The target is a TrfB transcriptional repressor domain-containing protein from Burkholderiaceae, possibly just one domain of it. The site is a mostly helical surface, and the binder is a nanobody.

Target sequence: MKIQRKLTPEEFEAIKPRLKRMSQRNVDAAYQVLVNDKTQSEIARELGVTQQSIGDAVNAVWKHFQKHYEQESGLAIPSDWIKVSALLPPEMAKVVTQMEKSARDKLRKDQR

Starting binder: EVQLVESGGGLVQAGGSLRLSCVASGIGANLNFMAWYRQPPGNERDWVATIHGQYKVYADSVKGRFTVSRDNAKNTLYLQMNSLEPEDTATYYCWDYNNRIWGQGTLVTVSS

Folding the sequences together gives this model.
Amino acid sequence: MKIQRKLTPEEFEAIKPRLKRMSQRNVDAAYQVLVNDKTQSEIARELGVTQQSIGDAVNAVWKHFQKHYEQESGLAIPSDWIKVSALLPPEMAKVVTQMEKSARDKLRKDQR
Amino acid sequence: EVQLVESGGGLVQAGGSLRLSCVASGIGANLNFMAWYRQPPGNERDWVATIHGQYKVYADSVKGRFTVSRDNAKNTLYLQMNSLEPEDTATYYCWDYNNRIWGQGTLVTVSS
């Protein structure tokens, strides 16, 4: 399992108003990476741009998502938190869900 | 629901030309961000060309021989293939980046 920054289509749509300073090309590229699971090298090749340009676009969108999430949740999410997804057996999925809840509860308590 | 239907494949001699069509239909169909891929017999799908807005990008192996274009009035993406070589033999697919939809493919066979 690889840890990747990933957004749902709905999460991406929710932050689009924050992306108005980005070119449509960069927004579309970031969408392919964050939502549609394209690698940065694949989309850079297919759009004829550098991989660094794609990485910068992806990073910019990710920062806007983190700010959006902080404003919607009321939690100041540490910058080193990551979003993961995994296919797991049911008992292990239950454990992971409890770990997430505990981490959020601790964060909420520390930020009272 | 978006659907893509390719056509125009067939048997052609080396040095010949062929034009492929990809007709898009359904709610949400548009041709702004599209690609052609191909799958040679016994191999993985390989990127051929991308059209994104006004920009067109080609794989090195087809640059100068293939041209991607669109006709928005007919909702059709085209791939003009000139100077065909036996290595161009493959099933050709159109790809919609945003809807993540493949067409069913059209077979191109280039004989010596």
């Amino acid at each position: 399992m690889k840890i990747q920054r990933k957004l749902t289509p709905e999460e991406f749509e929710a932050i689009k108003p924050r992306l108005k300073r980005m070119s449509q090309r960069n927004v579309d590229a970031a969408y392919q990476v964050l939502v549609n699971d394209k690698t940065q090298s694949e989309i850079a090749r297919e759009l004829g741009v550098t991989q660094q340009s794609i990485g910068d676009a992806v990073n910019a969108v990710w920062k806007h998502f983190q700010k959006h999430y902080e404003q919607e949740s009321g939690l100041a999410i540490p910058s080193d938190w990551i979003k993961v997804s995994a296919l797991l057996p049911p008992e292990m999925a239950k454990v992971v869900t409890q770990m997430e809840k505990s981490a959020r509860d601790k964060l909420r308590k520390d930020q009272r | 629901e978006v659907q893509l239907v390719e056509s125009g494949g067939g048997l052609v001699q080396a040095g010949g030309s062929l034009r492929l069509s990809c007709v898009a239909s359904g709610i949400g169909a548009n041709l702004n961000f599209m690609a052609w891929y191909r799958q040679p017999p016994g191999n993985e799908r390989d990127w051929v060309a991308t059209i994104h807005g006004q920009y067109k990008v080609y794989a090195d192996s087809v640059k100068g021989r293939f041209t991607v274009s669109r006709d928005n009035a007919k909702n059709t993406l085209y791939l003009q293939m000139n100077s065909l070589e036996p290595e161009d033999t493959a099933t050709y697919y159109c790809w919609d980046y945003n809807n993540r939809i493949w067409g069913q493919g059209t077979l191109v066979t280039v004989s010596s």

All structures and binding outcomes here are computed predictions, never measured in an assay. Numbering runs sequentially along each chain and follows no antibody scheme.

On the target, Arg25, Asp28 and Gln32 lead on to Asn36, the loop residue Lys38, and a helical stretch bearing Ile43, Arg45, Glu46 and Leu47. The binder meets them with all three CDR loops and its framework, where Tyr37 hydrogen-bonds to target Lys38 and Glu46, and Trp47 lies against target Arg45 and Glu46. Each trial mutates the best design so far, called the template.

Trial 1 makes Y97R and R100L in CDR3. Tyr97 nestles among target Gln32, Lys38, Ile43 and Glu46, hydrogen-bonding to Glu46 and, through its backbone, to Gln32 and Asn36. Arg100 rests on target Asn36. There is reason to expect that the pair makes binding far weaker. No reliable bound arrangement emerges. Losing the well-connected tyrosine is a plausible cause, though neither mutation is isolated.

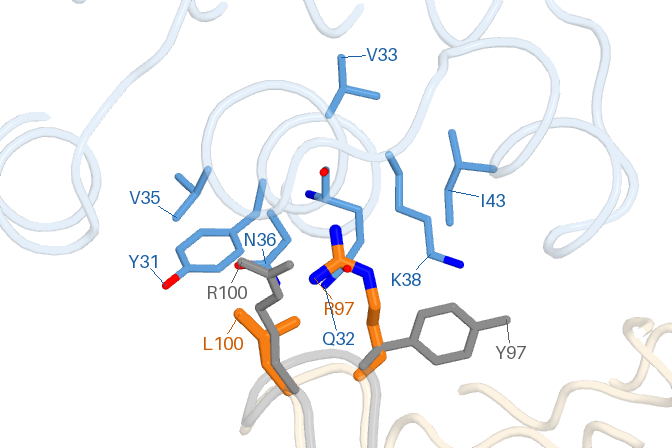
Y97R and R100L overlaid on the template's pose near target Gln32, Asn36 and Lys38, with old side chains gray, new ones orange and target residues blue. Only one of the repeated predictions is pictured each time, with dashes for its possible hydrogen bonds; the description keeps to bonds found in a majority of the models.

Trial 2 makes Y55W in CDR2, where Tyr55 only grazes target Arg25. With it, the binder is predicted to grip far worse. Its placement becomes uncertain, which so light an original contact does not explain.

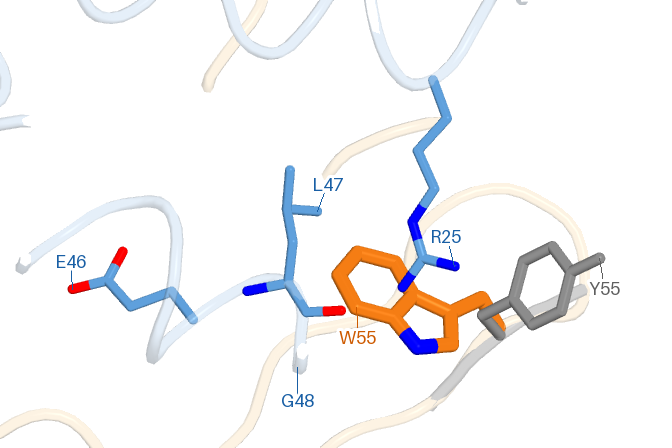
Y55W overlaid on the template's pose near target Arg25 and Leu47.

Trial 3 makes F33W in CDR1, where Phe33 sits against target Asp28, Gln32 and Leu47. Predicted binding is sharply down from the template. No dependable complex results, perhaps because the larger indole cannot fit a space suited to a phenyl ring.

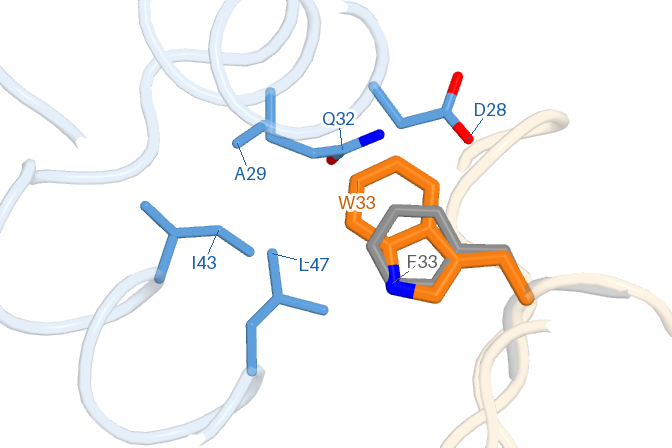
F33W overlaid on the template's pose near target Asp28, Gln32 and Leu47.

Trial 4 makes W95Y in CDR3, where Trp95 has no consistent target contact. Swapped into the template, it boosts predicted binding and is carried forward. Tyr95 also lacks a steady partner, so contacts do not explain the gain. A smaller ring might let the loop settle better.

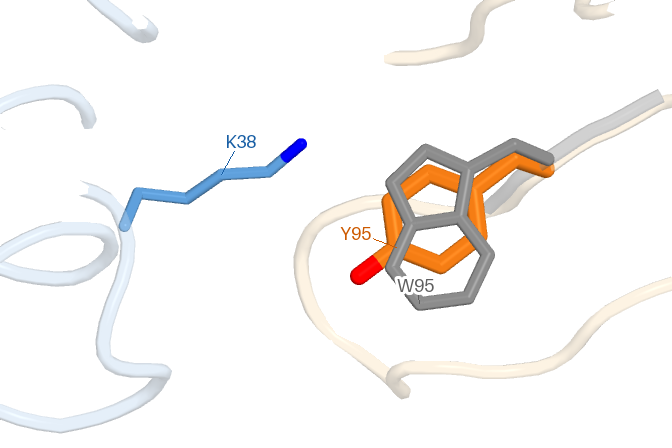
W95Y near target Lys38.

Trial 5 makes H52Y and A59D in CDR2. His52 touches target Arg25, Asp28 and Leu47 and hydrogen-bonds to Asp28, while Ala59 has no regular partner. The pair makes modelled binding far weaker. The binder cannot be placed reliably, and either the added bulk or the new charge could be responsible.

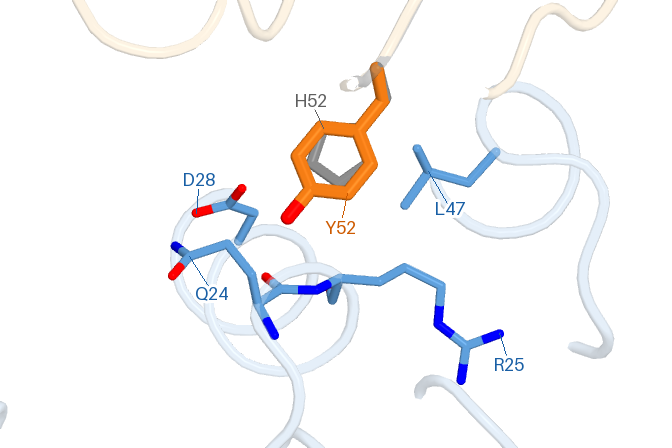
H52Y overlaid on the template's pose near target Arg25, Asp28 and Leu47.

Trial 6 makes N32Y in CDR1 and V57N in CDR2. Asn32 brushes target Asp28, and Val57 lies against target Glu46, Leu47 and Gly48. Afterwards, the binder is expected to hold on more tightly than the template, and both mutations are kept. Tyr32 skims target Gln24 and Asp28. Asn57 hydrogen-bonds to the backbone of target Arg45 and Glu46 and still touches Leu47, while binder Thr50 loses its hold on Glu46. An amide may suit the exposed backbone at this helix end, although the credit belongs to the pair.

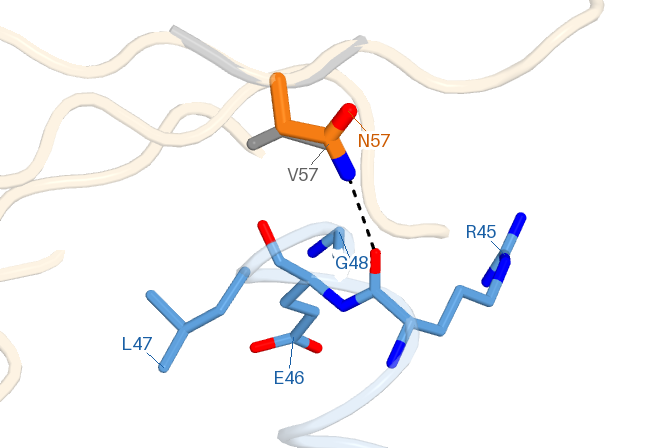
V57N near target Arg45, Glu46 and Leu47.

Trial 7 makes Y97F, removing the hydroxyl with which Tyr97 bonds to target Glu46. There is reason to expect far weaker binding. No trustworthy pose is found. Because only the hydroxyl differs, its bond to the carboxylate probably helps anchor the interface.

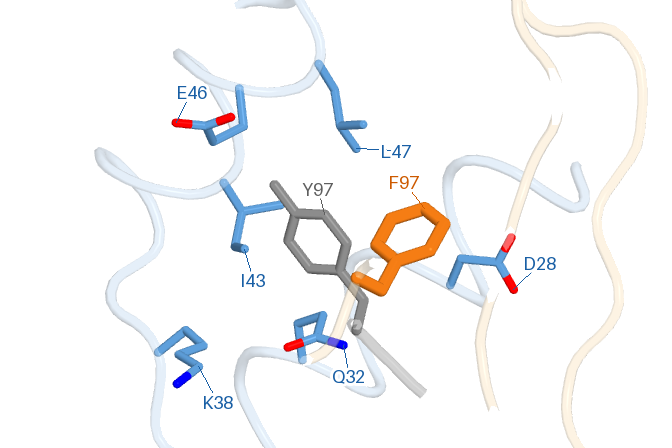
Y97F near target Gln32, Ile43 and Glu46.

Trial 8 makes Y95W, restoring tryptophan where Tyr95 now lightly touches target Lys38. With this reversal, the modelled grip is far worse. The binder has no well-defined position, supporting the idea that tyrosine fits here better than the bulkier ring.

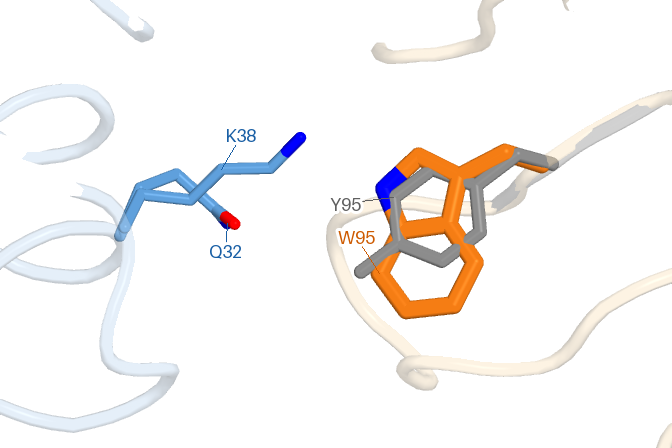
Y95W overlaid on the template's pose near target Gln32 and Lys38.

Trial 9 makes Y32W and Y97H. Tyr32 grazes target Gln24 and Asp28, while Tyr97 spans target Gln32, Lys38, Ile43 and Glu46. Computed binding is far below the template's. Trp32 leans on Gln24 and bonds to Asp28. His97 preserves the tyrosine's hydrogen bonds but no longer packs against Lys38, Ile43 or Glu46. Binder Thr50 and Asn57 gain contact with target Glu46, but Asn57 lets go of Arg45 and Leu47, and binder Tyr37 loses its bond to Lys38. Hydrogen bonds at position 97 may be insufficient without the packing, though Trp32 could also contribute.

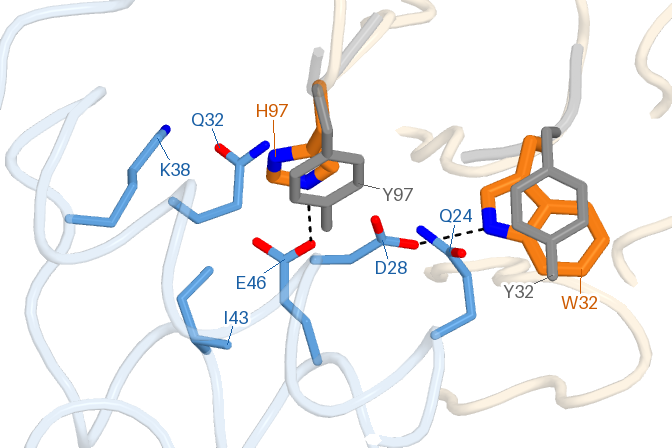
Y97H and Y32W near target Gln24, Asp28, Gln32 and Glu46.

Trial 10 makes F33N and Y97W, replacing the rings that meet target Leu47 and Ile43, respectively, and share Gln32. Introduced into the template, they severely impair predicted binding. No clear pose remains. Asparagine offers little nonpolar surface and tryptophan lacks the hydroxyl, so either could be at fault.

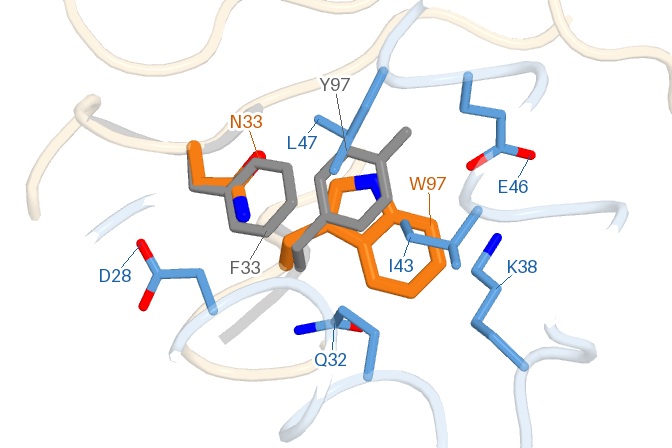
Y97W and F33N overlaid on the template's pose near target Gln32, Glu46 and Leu47.

Trial 11 makes H52Y and Y55F. His52 now hydrogen-bonds to target Arg25 as well as Asp28, and Tyr55 rests against Arg25. The pair makes predicted binding weaker. Tyr52 keeps the histidine's packing and its Asp28 bond but not the Arg25 bond, and Phe55 moves to target Leu47. Binder Asn57 loses Leu47 and its bond to the Glu46 backbone. A looser hold on Arg25 and the helix end may explain the decline. Tyrosine can evidently be accommodated at 52 here, so its bulk alone is a doubtful explanation for trial 5.

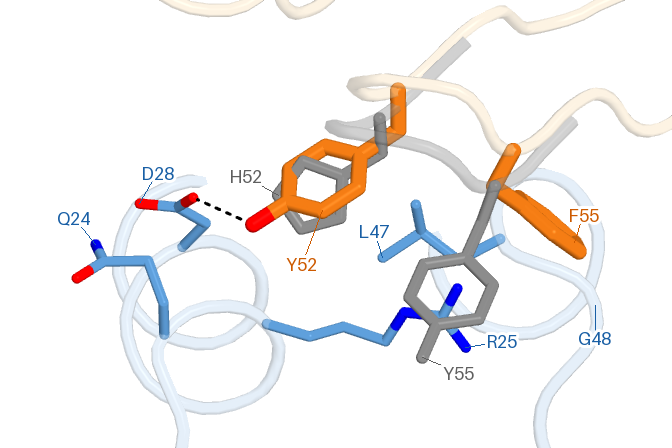
H52Y and Y55F near target Arg25, Asp28 and Leu47.

Trial 12 makes Y55D and Y97L, replacing the tyrosines that contact target Arg25 and Glu46, respectively. Afterwards, the binder is predicted to hold on far more loosely than the template. Its position is unresolved. Leucine cannot supply the Glu46 hydrogen bond, a likely cost, but losing the ring at 55 may matter too.

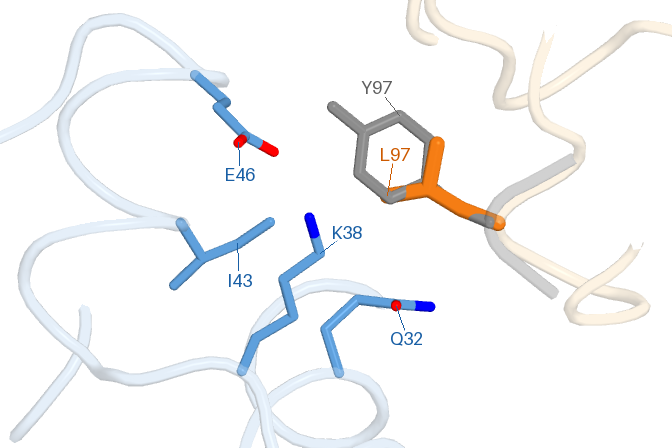
Y97L overlaid on the template's pose near target Gln32, Ile43 and Glu46.

Trial 13 makes N57Y and Y97V. Asn57 bonds to the backbone of target Arg45 and Glu46, and Tyr97 to the Glu46 side chain. There is reason to expect much weaker binding. No convincing complex forms, possibly because both mutations disturb the hold on the same helix.

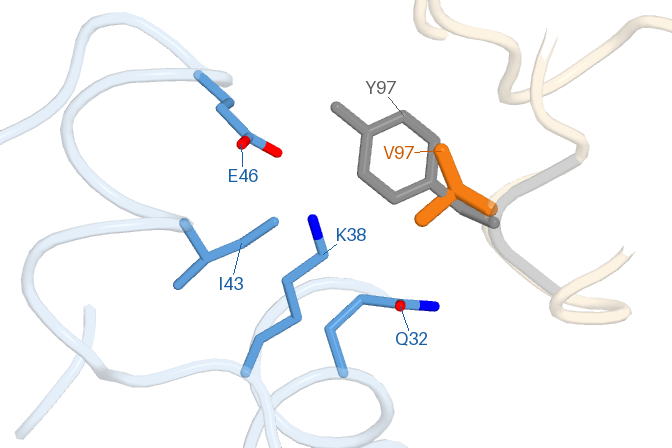
Y97V overlaid on the template's pose near target Gln32, Ile43 and Glu46.

Trial 14 makes Y32F and R100N. Tyr32 only just reaches target Gln24 and Asp28, and Arg100 lies on target Asn36. With these, the binder is predicted to grip better, and both join the template. Phe32 settles against Gln24, and Asn100 keeps the Asn36 contact. Binder His52 now also meets Gln24, and Tyr95 presses on target Lys38. Closer packing at the edges of the site may be the reason, though the two mutations' shares are unknown.

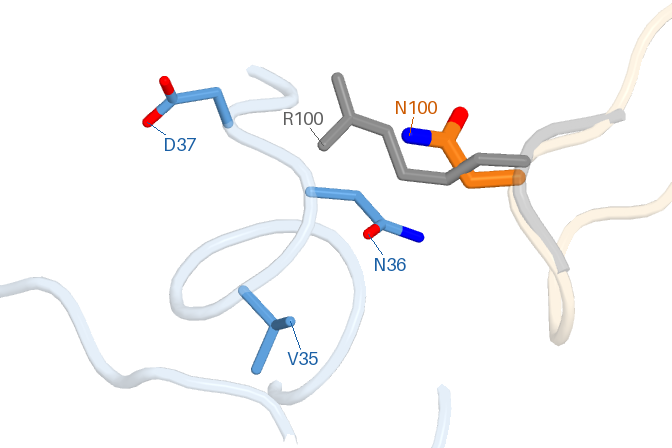
R100N near target Val35, Asn36 and Asp37.

Trial 15 makes H52K and Y97L, replacing the rings that hydrogen-bond to target Asp28 and Glu46, respectively. Modelled binding is steeply down from the template. No pose can be trusted. Lysine could in principle pair with Asp28, but any such attraction apparently fails to offset the loss of both rings.

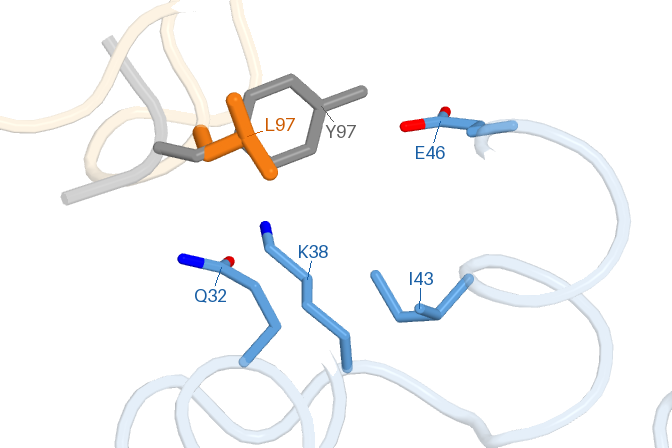
Y97L near target Gln32, Lys38, Ile43 and Glu46.

Trial 16 makes Y95W and Y97K. Tyr95 lies against target Lys38, and Tyr97 against target Gln32, Ile43 and Glu46. Swapped into the template, the pair greatly impairs computed binding. The bound arrangement is uncertain. Both mutations may contribute, since each position was sensitive when changed alone.

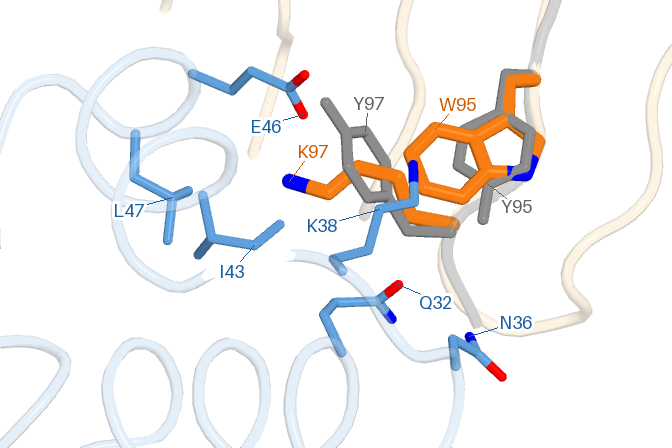
Y97K and Y95W overlaid on the template's pose near target Gln32, Lys38 and Glu46.

Trial 17 makes N57T. In this template, Asn57 bonds to the backbone of target Arg45 and touches Leu47. The mutation leaves predicted binding about the same and is not adopted. Thr57 keeps Leu47 and bonds to the Glu46 backbone instead, while binder Tyr95 gains a hydrogen bond to target Lys38. Either small polar side chain seems able to serve this helix end.

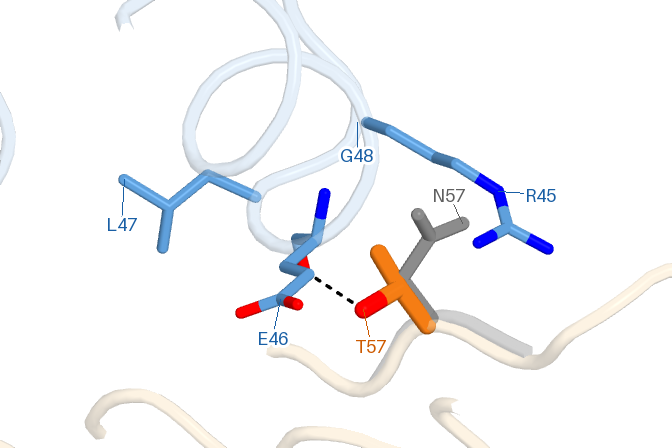
N57T near target Arg45, Glu46 and Leu47.

The best design overall comes from trial 14 and carries N32F, V57N, W95Y and R100N relative to the start. It is predicted to bind far better than the starting binder, with a confidently modelled interface.

Final binder: EVQLVESGGGLVQAGGSLRLSCVASGIGANLFFMAWYRQPPGNERDWVATIHGQYKNYADSVKGRFTVSRDNAKNTLYLQMNSLEPEDTATYYCYDYNNNIWGQGTLVTVSS

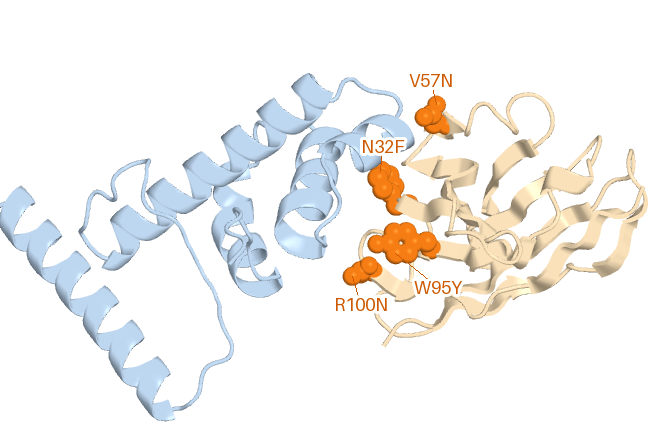
The final complex, with the target pale blue, the binder pale orange and side chains that differ from the start as orange spheres.

The predictions favor a binder built around Tyr97, whose ring packs among target Gln32, Ile43 and Glu46 while its hydroxyl bonds to Glu46. Binder Phe33 and His52 cover target Asp28 and Leu47, with the histidine adding a hydrogen bond to Asp28. Framework Tyr37 and Trp47, never varied, also engage target Glu46. Around this core, the favored design has tyrosine at 95 beside target Lys38 and a small hydrogen-bonding residue at 57, where asparagine and threonine fare alike. Phe32 and Asn100, favored as a pair, meet target Gln24 and Asn36.

The predictions argue against tryptophan at binder positions 33, 55 and 95, each costly on its own, and offer no support for replacing His52 or Tyr55. Above all, they favor keeping Tyr97: every variant lacking it has far weaker predicted binding, even when only the hydroxyl is removed.